# Mutating a minibinder against a Cuscuta pectinesterase inhibitor domain-containing protein

The target was a pectinesterase inhibitor domain-containing protein from Cuscuta.

Target sequence: MMIIFILFVASDPPLLVHSEKIIHPVLRGKKSTDNDGMGGDGGGNASLKKICEATEDAKLCVSTIFPLLKRRGGATTVQAVLEAGINASYELAKVGNAMAKKLAMGPTGGSEVKDCQGSFDDALYNINQTIEALKSQDVGTMNSMLSAVVSDMSDCDSSLAGNGSPLTNIGDKLANVTSICLGIVSQMEG

Starting minibinder: MPINEEHFEKFREFIRFGADEKELRKFVEEVLKEAKEGDEKAVELLLKLQDNFPDFAFEAIGKASE

All structures and outcomes below are model-based predictions, untested by experiment.

## Isoleucine in place of both Val43 and Phe58

In the starting binder, Val43 rested against target Val95 and Met99, and Phe58 against target Thr64 and Pro67. In the double isoleucine variant, the interaction with the target was predicted to be greatly weakened, so the starting design remained the current lead.

The variant could not be placed reliably on the target. Crowding at position 43 or loss of the aromatic ring at 58 may have been responsible, but neither mutation was made alone.

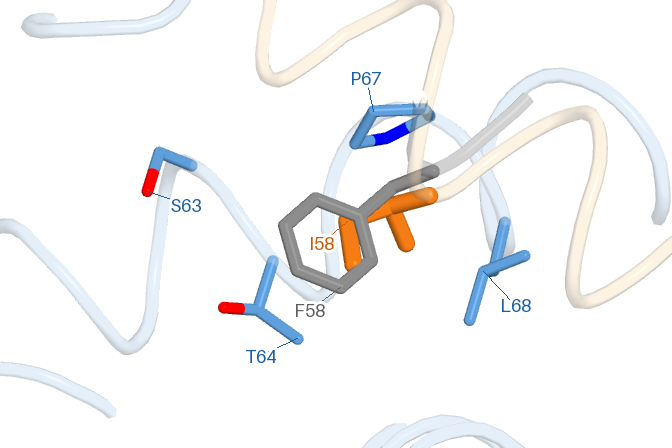
Isoleucine (orange) in place of binder Phe58 (gray), with target Ser63, Thr64, Pro67 and Leu68 in blue. The close-ups each come from a single predicted structure, whose polar contacts are dashed; only those that persist from model to model count as bonds in the text.

## Arginine in place of Glu34

This mutation reversed the charge of binder Glu34, which only grazed target Ile3. Honestly, the arginine mutant looked like a wash in the predictions, and it was not kept.

Arg34 found no lasting partner, while the binder shifted and brought its Ala35 against target Val95. Charge at this peripheral position apparently mattered little.

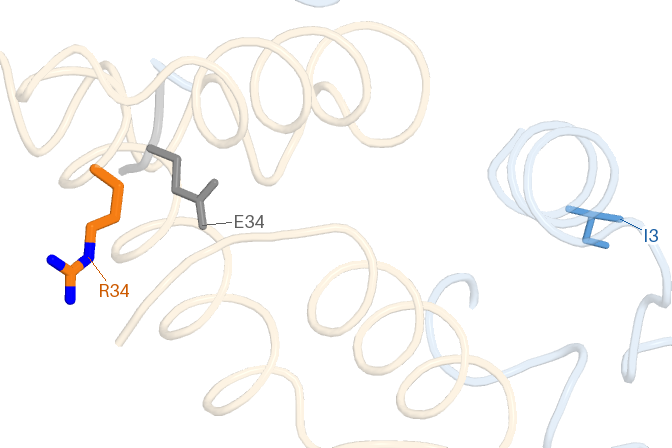
Arginine in place of binder Glu34, shown with target Ile3.

## Valine in place of Ile15

Binder Ile15, which had no stable contact with the target, was shortened by one carbon. The predicted effect of valine on binding, judged against the current lead, was an improvement, and this variant became the current lead.

Val15 had no stable contact either, so direct interactions did not explain the gain. The binder repositioned, perhaps through altered packing of its first helix.

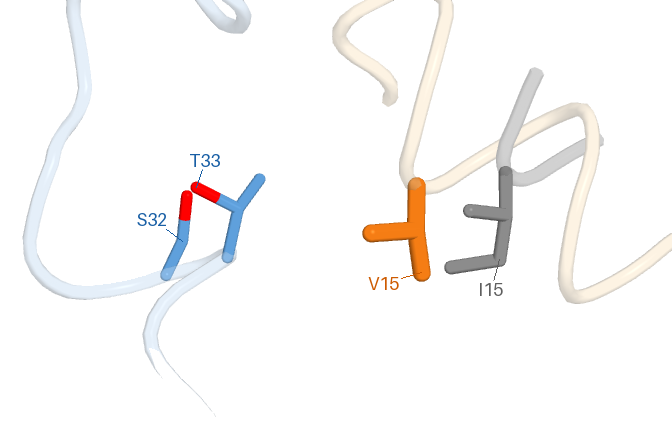
Valine in place of binder Ile15, shown with target Ser32 and Thr33.

## Tyrosine in place of Gly18

Gly18 sat in a binder loop and brushed target Ile22. Predicted consequence of putting tyrosine there: weakened binding. Glycine was retained.

Tyr18 made only glancing contact with target His24, and the binder moved. Glycine permits backbone angles that other residues adopt poorly, so tyrosine may have strained the loop while adding little packing.

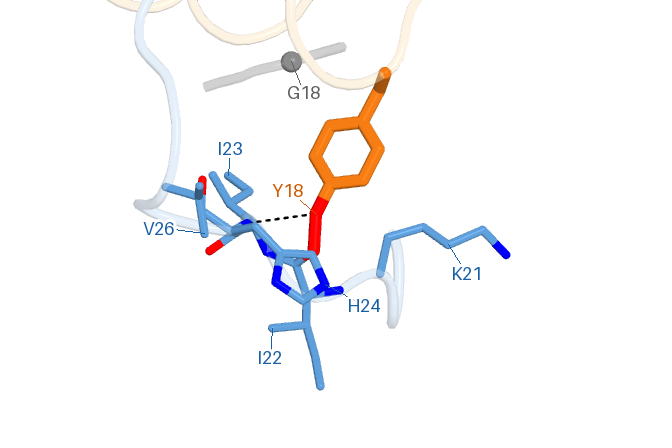
Tyrosine in place of binder Gly18, with target residues including Ile22, Ile23 and His24.

## Tyrosine in place of Glu40

Glu40, on the binder's third helix, lay against target Met99 and Pro166. In the tyrosine variant, the modelled interaction with the target was preserved, and the current lead stood.

Tyr40 kept only the Pro166 contact. As the binder shifted, its Phe58 exchanged target Pro67 for Ala88, and its Leu46 left target Val95. The larger ring seemed to redistribute packing without improving it.

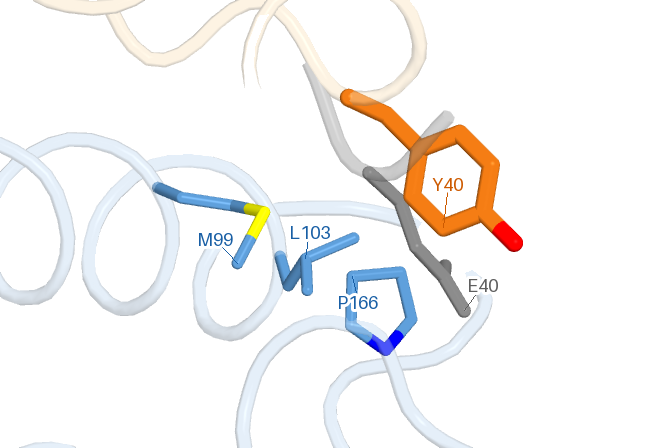
Tyrosine in place of binder Glu40, shown with target Met99, Leu103 and Pro166.

## Methionine in place of Leu32, tryptophan in place of Lys36

On the binder's second helix, Leu32 skimmed target Val95, while Lys36 formed a salt bridge with target Glu91 near the like-charged target Lys94. Honestly, this double mutant looked like a large step backward in predicted binding, and it was dropped.

Met32 still skimmed Val95, while Trp36 hydrogen-bonded to Glu91 and leaned on Val95 in a shifted complex. Replacing a flexible, charged side chain with a bulky ring may have cost more than these contacts returned, although methionine could also have contributed.

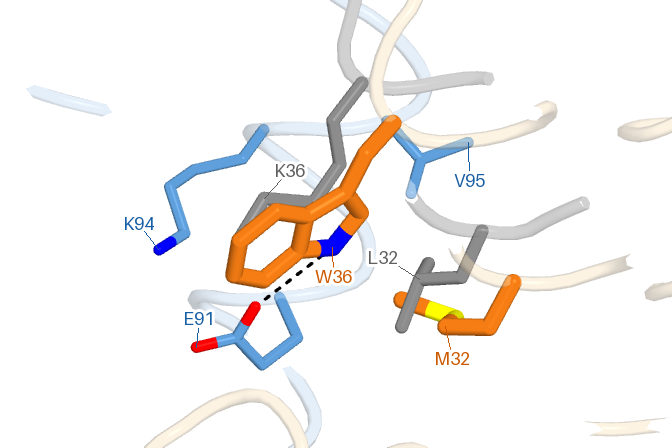
Tryptophan in place of binder Lys36 and methionine in place of Leu32, with target Glu91, Lys94 and Val95.

## Lysine in place of both Glu21 and Glu37

Also on the binder's second helix, Glu21 had no persistent target contact, and Glu37 lightly touched target Ala98 and Lys102. The computed effect of the two lysines on binding, judged against the current lead, was an improvement. Both were carried forward alongside Val15.

Lys21 just reached target Met38, Lys37 kept the same faint contacts, and a shift drew binder Leu46 off target Val95. These contacts did not explain the gain. Reducing the binder's negative charge may have helped, but neither lysine could be credited alone.

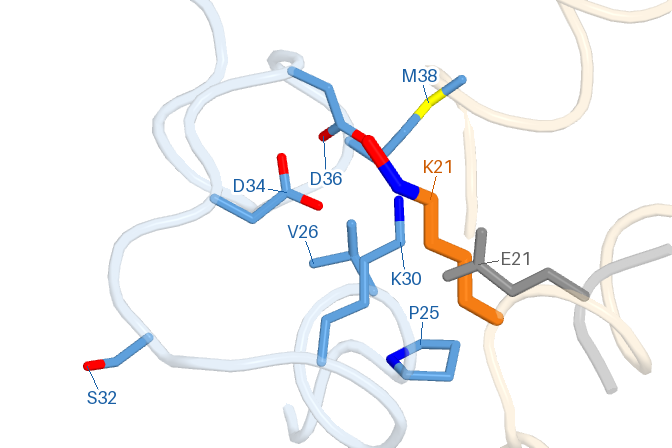
Lysine in place of binder Glu21, with target residues including Asp34, Asp36 and Met38.

## Lysine in place of Arg25

Arg25, on the binder's second helix, had no regular partner on the target. Expected consequence of exchanging it for lysine: preserved binding. Arginine stayed.

Lys25 likewise lacked a partner, although binder Leu24 gained contact with target Ile23. Keeping the same charge outside the contact surface probably changed little.

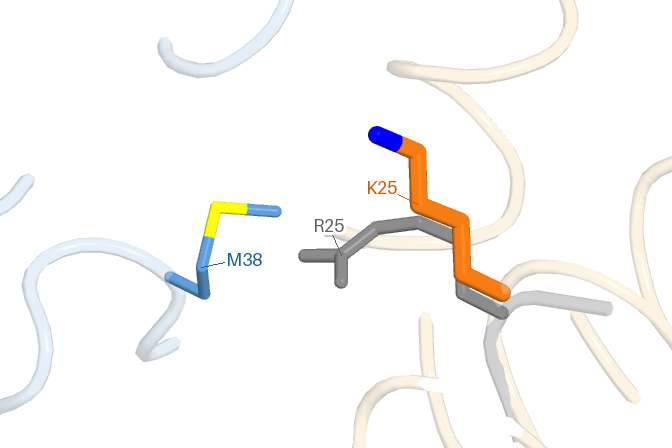
Lysine in place of binder Arg25, shown with target Met38.

## Glutamate in place of Lys37, aspartate in place of Asn52

Binder Lys37 grazed target Ala98 and Lys102, whereas Asn52, on the third helix, made no consistent target contact. In the variant with both acidic residues, the predicted interaction was weakened, and neither mutation was kept.

Contacts at the two positions stayed much the same. The binder shifted, setting its Phe14 and Phe27 against target Phe8 and pairing its Lys36 with target Glu91, while its Phe53 lost target Pro25. Added negative charge may have outweighed the new contacts.

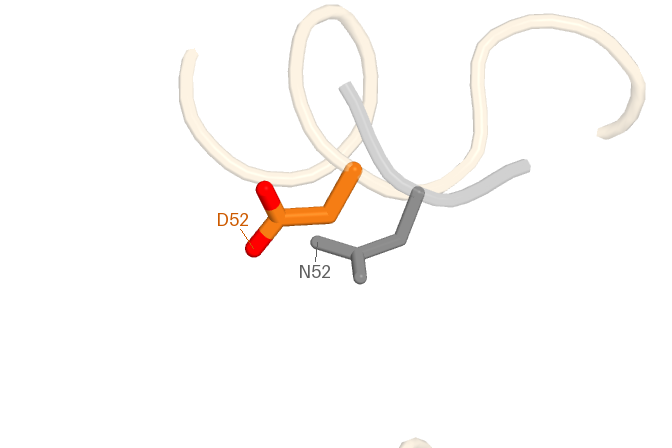
Aspartate in place of binder Asn52, with the old binder overlaid on the new pose and no target residue near enough to draw.

## Tyrosine in place of Lys37

Binder Lys37, at the fringe of target Ala98 and Lys102, was next mutated alone. Honestly, the tyrosine mutant looked no better or worse in the model, so lysine remained.

Tyr37 touched the same residues just as lightly, suggesting that a positive charge at this position was not essential.

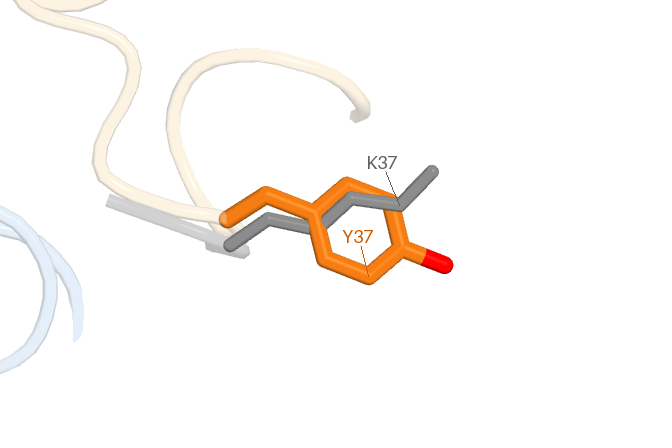
Tyrosine in place of binder Lys37, with no target residue near enough to draw.

## Serine in place of Ala35

This mutation added a hydroxyl to Ala35, which brushed target Val95 from the binder's second helix. Its predicted effect on binding, judged against the current lead, was neutral, and it was not adopted.

Ser35 sat more closely against Val95, binder Leu24 met target Ile23, and binder Lys36 formed a salt bridge with target Glu91. Placing a polar group beside a hydrophobic valine may have offset those gains.

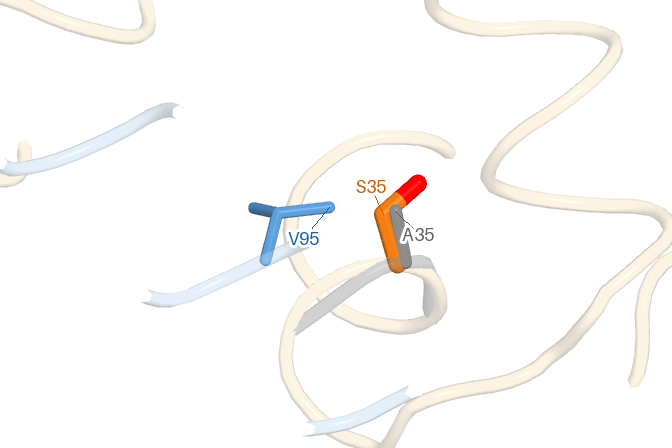
Serine in place of binder Ala35, shown with target Val95.

## Aspartate in place of Asn52, tyrosine in place of Phe58

Binder Asn52 lacked a stable target partner, while Phe58, on the fourth helix, lay across target Thr64, Pro67 and Ala88. Modelled consequence of the two mutations: preserved binding. The current lead was unchanged.

Asp52 contacted target Pro25, formed a salt bridge with target Arg28 and shared a backbone hydrogen bond with target Val26. Tyr58 kept Thr64 and Pro67 but lost Ala88, and binder Gln50 left target Lys173. Gains and losses may have cancelled, and a different aromatic ring at 58 appeared tolerable in this pairing.

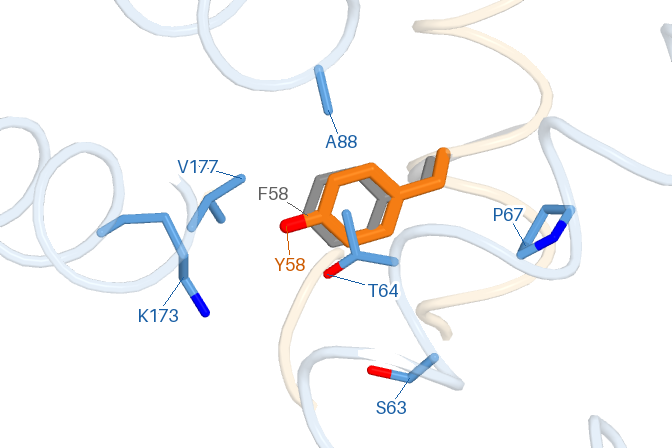
Tyrosine in place of binder Phe58, with target residues including Thr64, Pro67 and Ala88.

## Leucine in place of Gln50

Gln50, on the binder's third helix, rested against target Lys173. In the leucine variant, the computed interaction with the target was strengthened, making this the current lead.

Leu50 also rested against Lys173, whose long hydrocarbon stem plausibly suited a nonpolar neighbor. Movement of the binder may have contributed too: its Lys36 paired with target Glu91 near Lys94, its Leu47 took over target Pro166 from its Glu40, and its Pro54 left target Ser63.

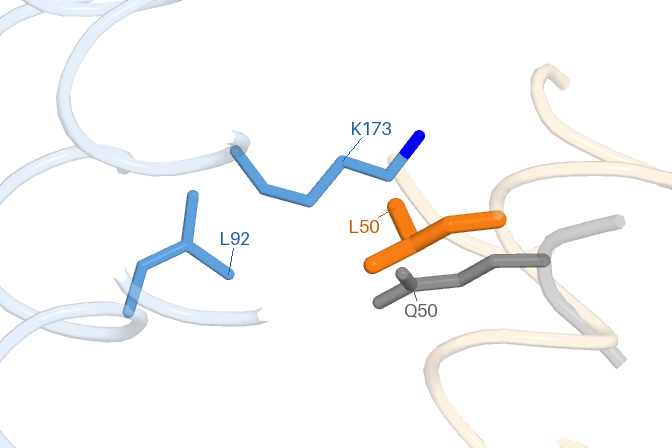
Leucine in place of binder Gln50, shown with target Leu92 and Lys173.

## Phenylalanine in place of Leu47, glutamate in place of Asp51

On the same binder helix, Leu47 nestled among target Pro166, Asn169, Ile170 and Lys173, and Asp51 formed a salt bridge with that lysine. The predicted effect of enlarging both, judged against the current lead, was neutral, so neither was retained.

Phe47 touched only Asn169 and Lys173, while Glu51 lay along Lys173 and kept the salt bridge. Neighbors seemed to compensate, with binder Val43 and Leu46 reaching Ile170 and binder Glu44 reaching Pro166.

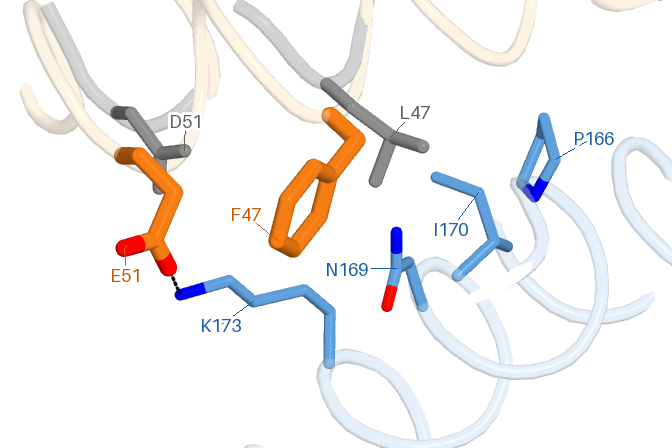
Phenylalanine in place of binder Leu47 and glutamate in place of Asp51, with target Pro166, Asn169, Ile170 and Lys173.

## Tyrosine in place of Phe11

Phe11, on the binder's first helix, had no sustained contact with the target. Predicted consequence of tyrosine there: preserved binding. Phenylalanine stayed.

Although the binder shifted, Tyr11 did not engage the target either, so its hydroxyl presumably offered the interface nothing.

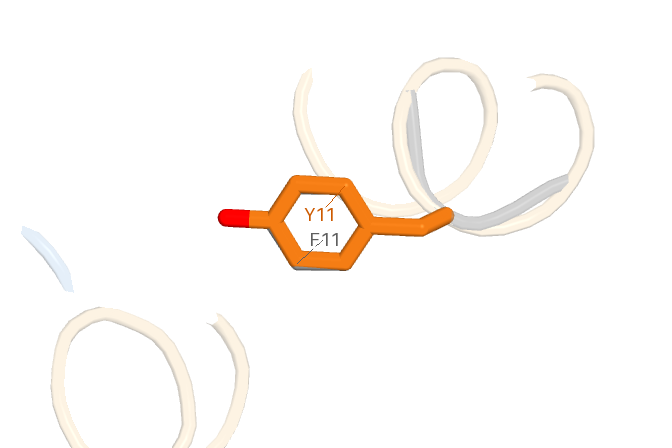
Tyrosine in place of binder Phe11, with the old binder overlaid on the new pose and no target residue near enough to draw.

## The final design and what the target favored

The best design carried valine in place of Ile15, lysine in place of both Glu21 and Glu37, and leucine in place of Gln50. It was predicted to bind far better than the start, with a confidently modelled interface.

Final sequence: MPINEEHFEKFREFVRFGADKKELRKFVEEVLKEAKKGDEKAVELLLKLLDNFPDFAFEAIGKASE

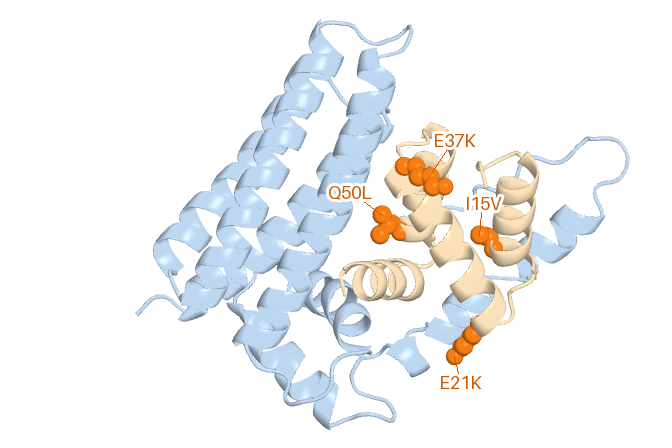
The whole final complex, with the target pale blue, the binder pale orange and the mutated side chains as orange spheres.

The predictions favored a largely hydrophobic face on the binder's third helix: Val43 and Leu46 on target Val95, with Val43 also on Met99, Leu47 around target Pro166 and Ile170, and Leu50 along target Lys173. An acidic side chain at binder position 51 complemented that lysine. On the fourth helix, they favored an aromatic residue at 58 over target Thor64, Pro67, Leu68 and Val177, supported by binder Ile61 on target Ala88 and Glu91. Salt bridges joined binder Lys36 to target Glu91 and binder Glu66 to target Arg71, though positions 46, 61 and 66 were never varied.

Away from the main contacts, the predictions favored valine at binder position 15, glycine over tyrosine at 18, and less negative charge across 21 and 37. They argued against isoleucines at 43 and 58, methionine at 32 with tryptophan at 36, and acids at both 37 and 52, each warning applying to the pair rather than to either mutation alone.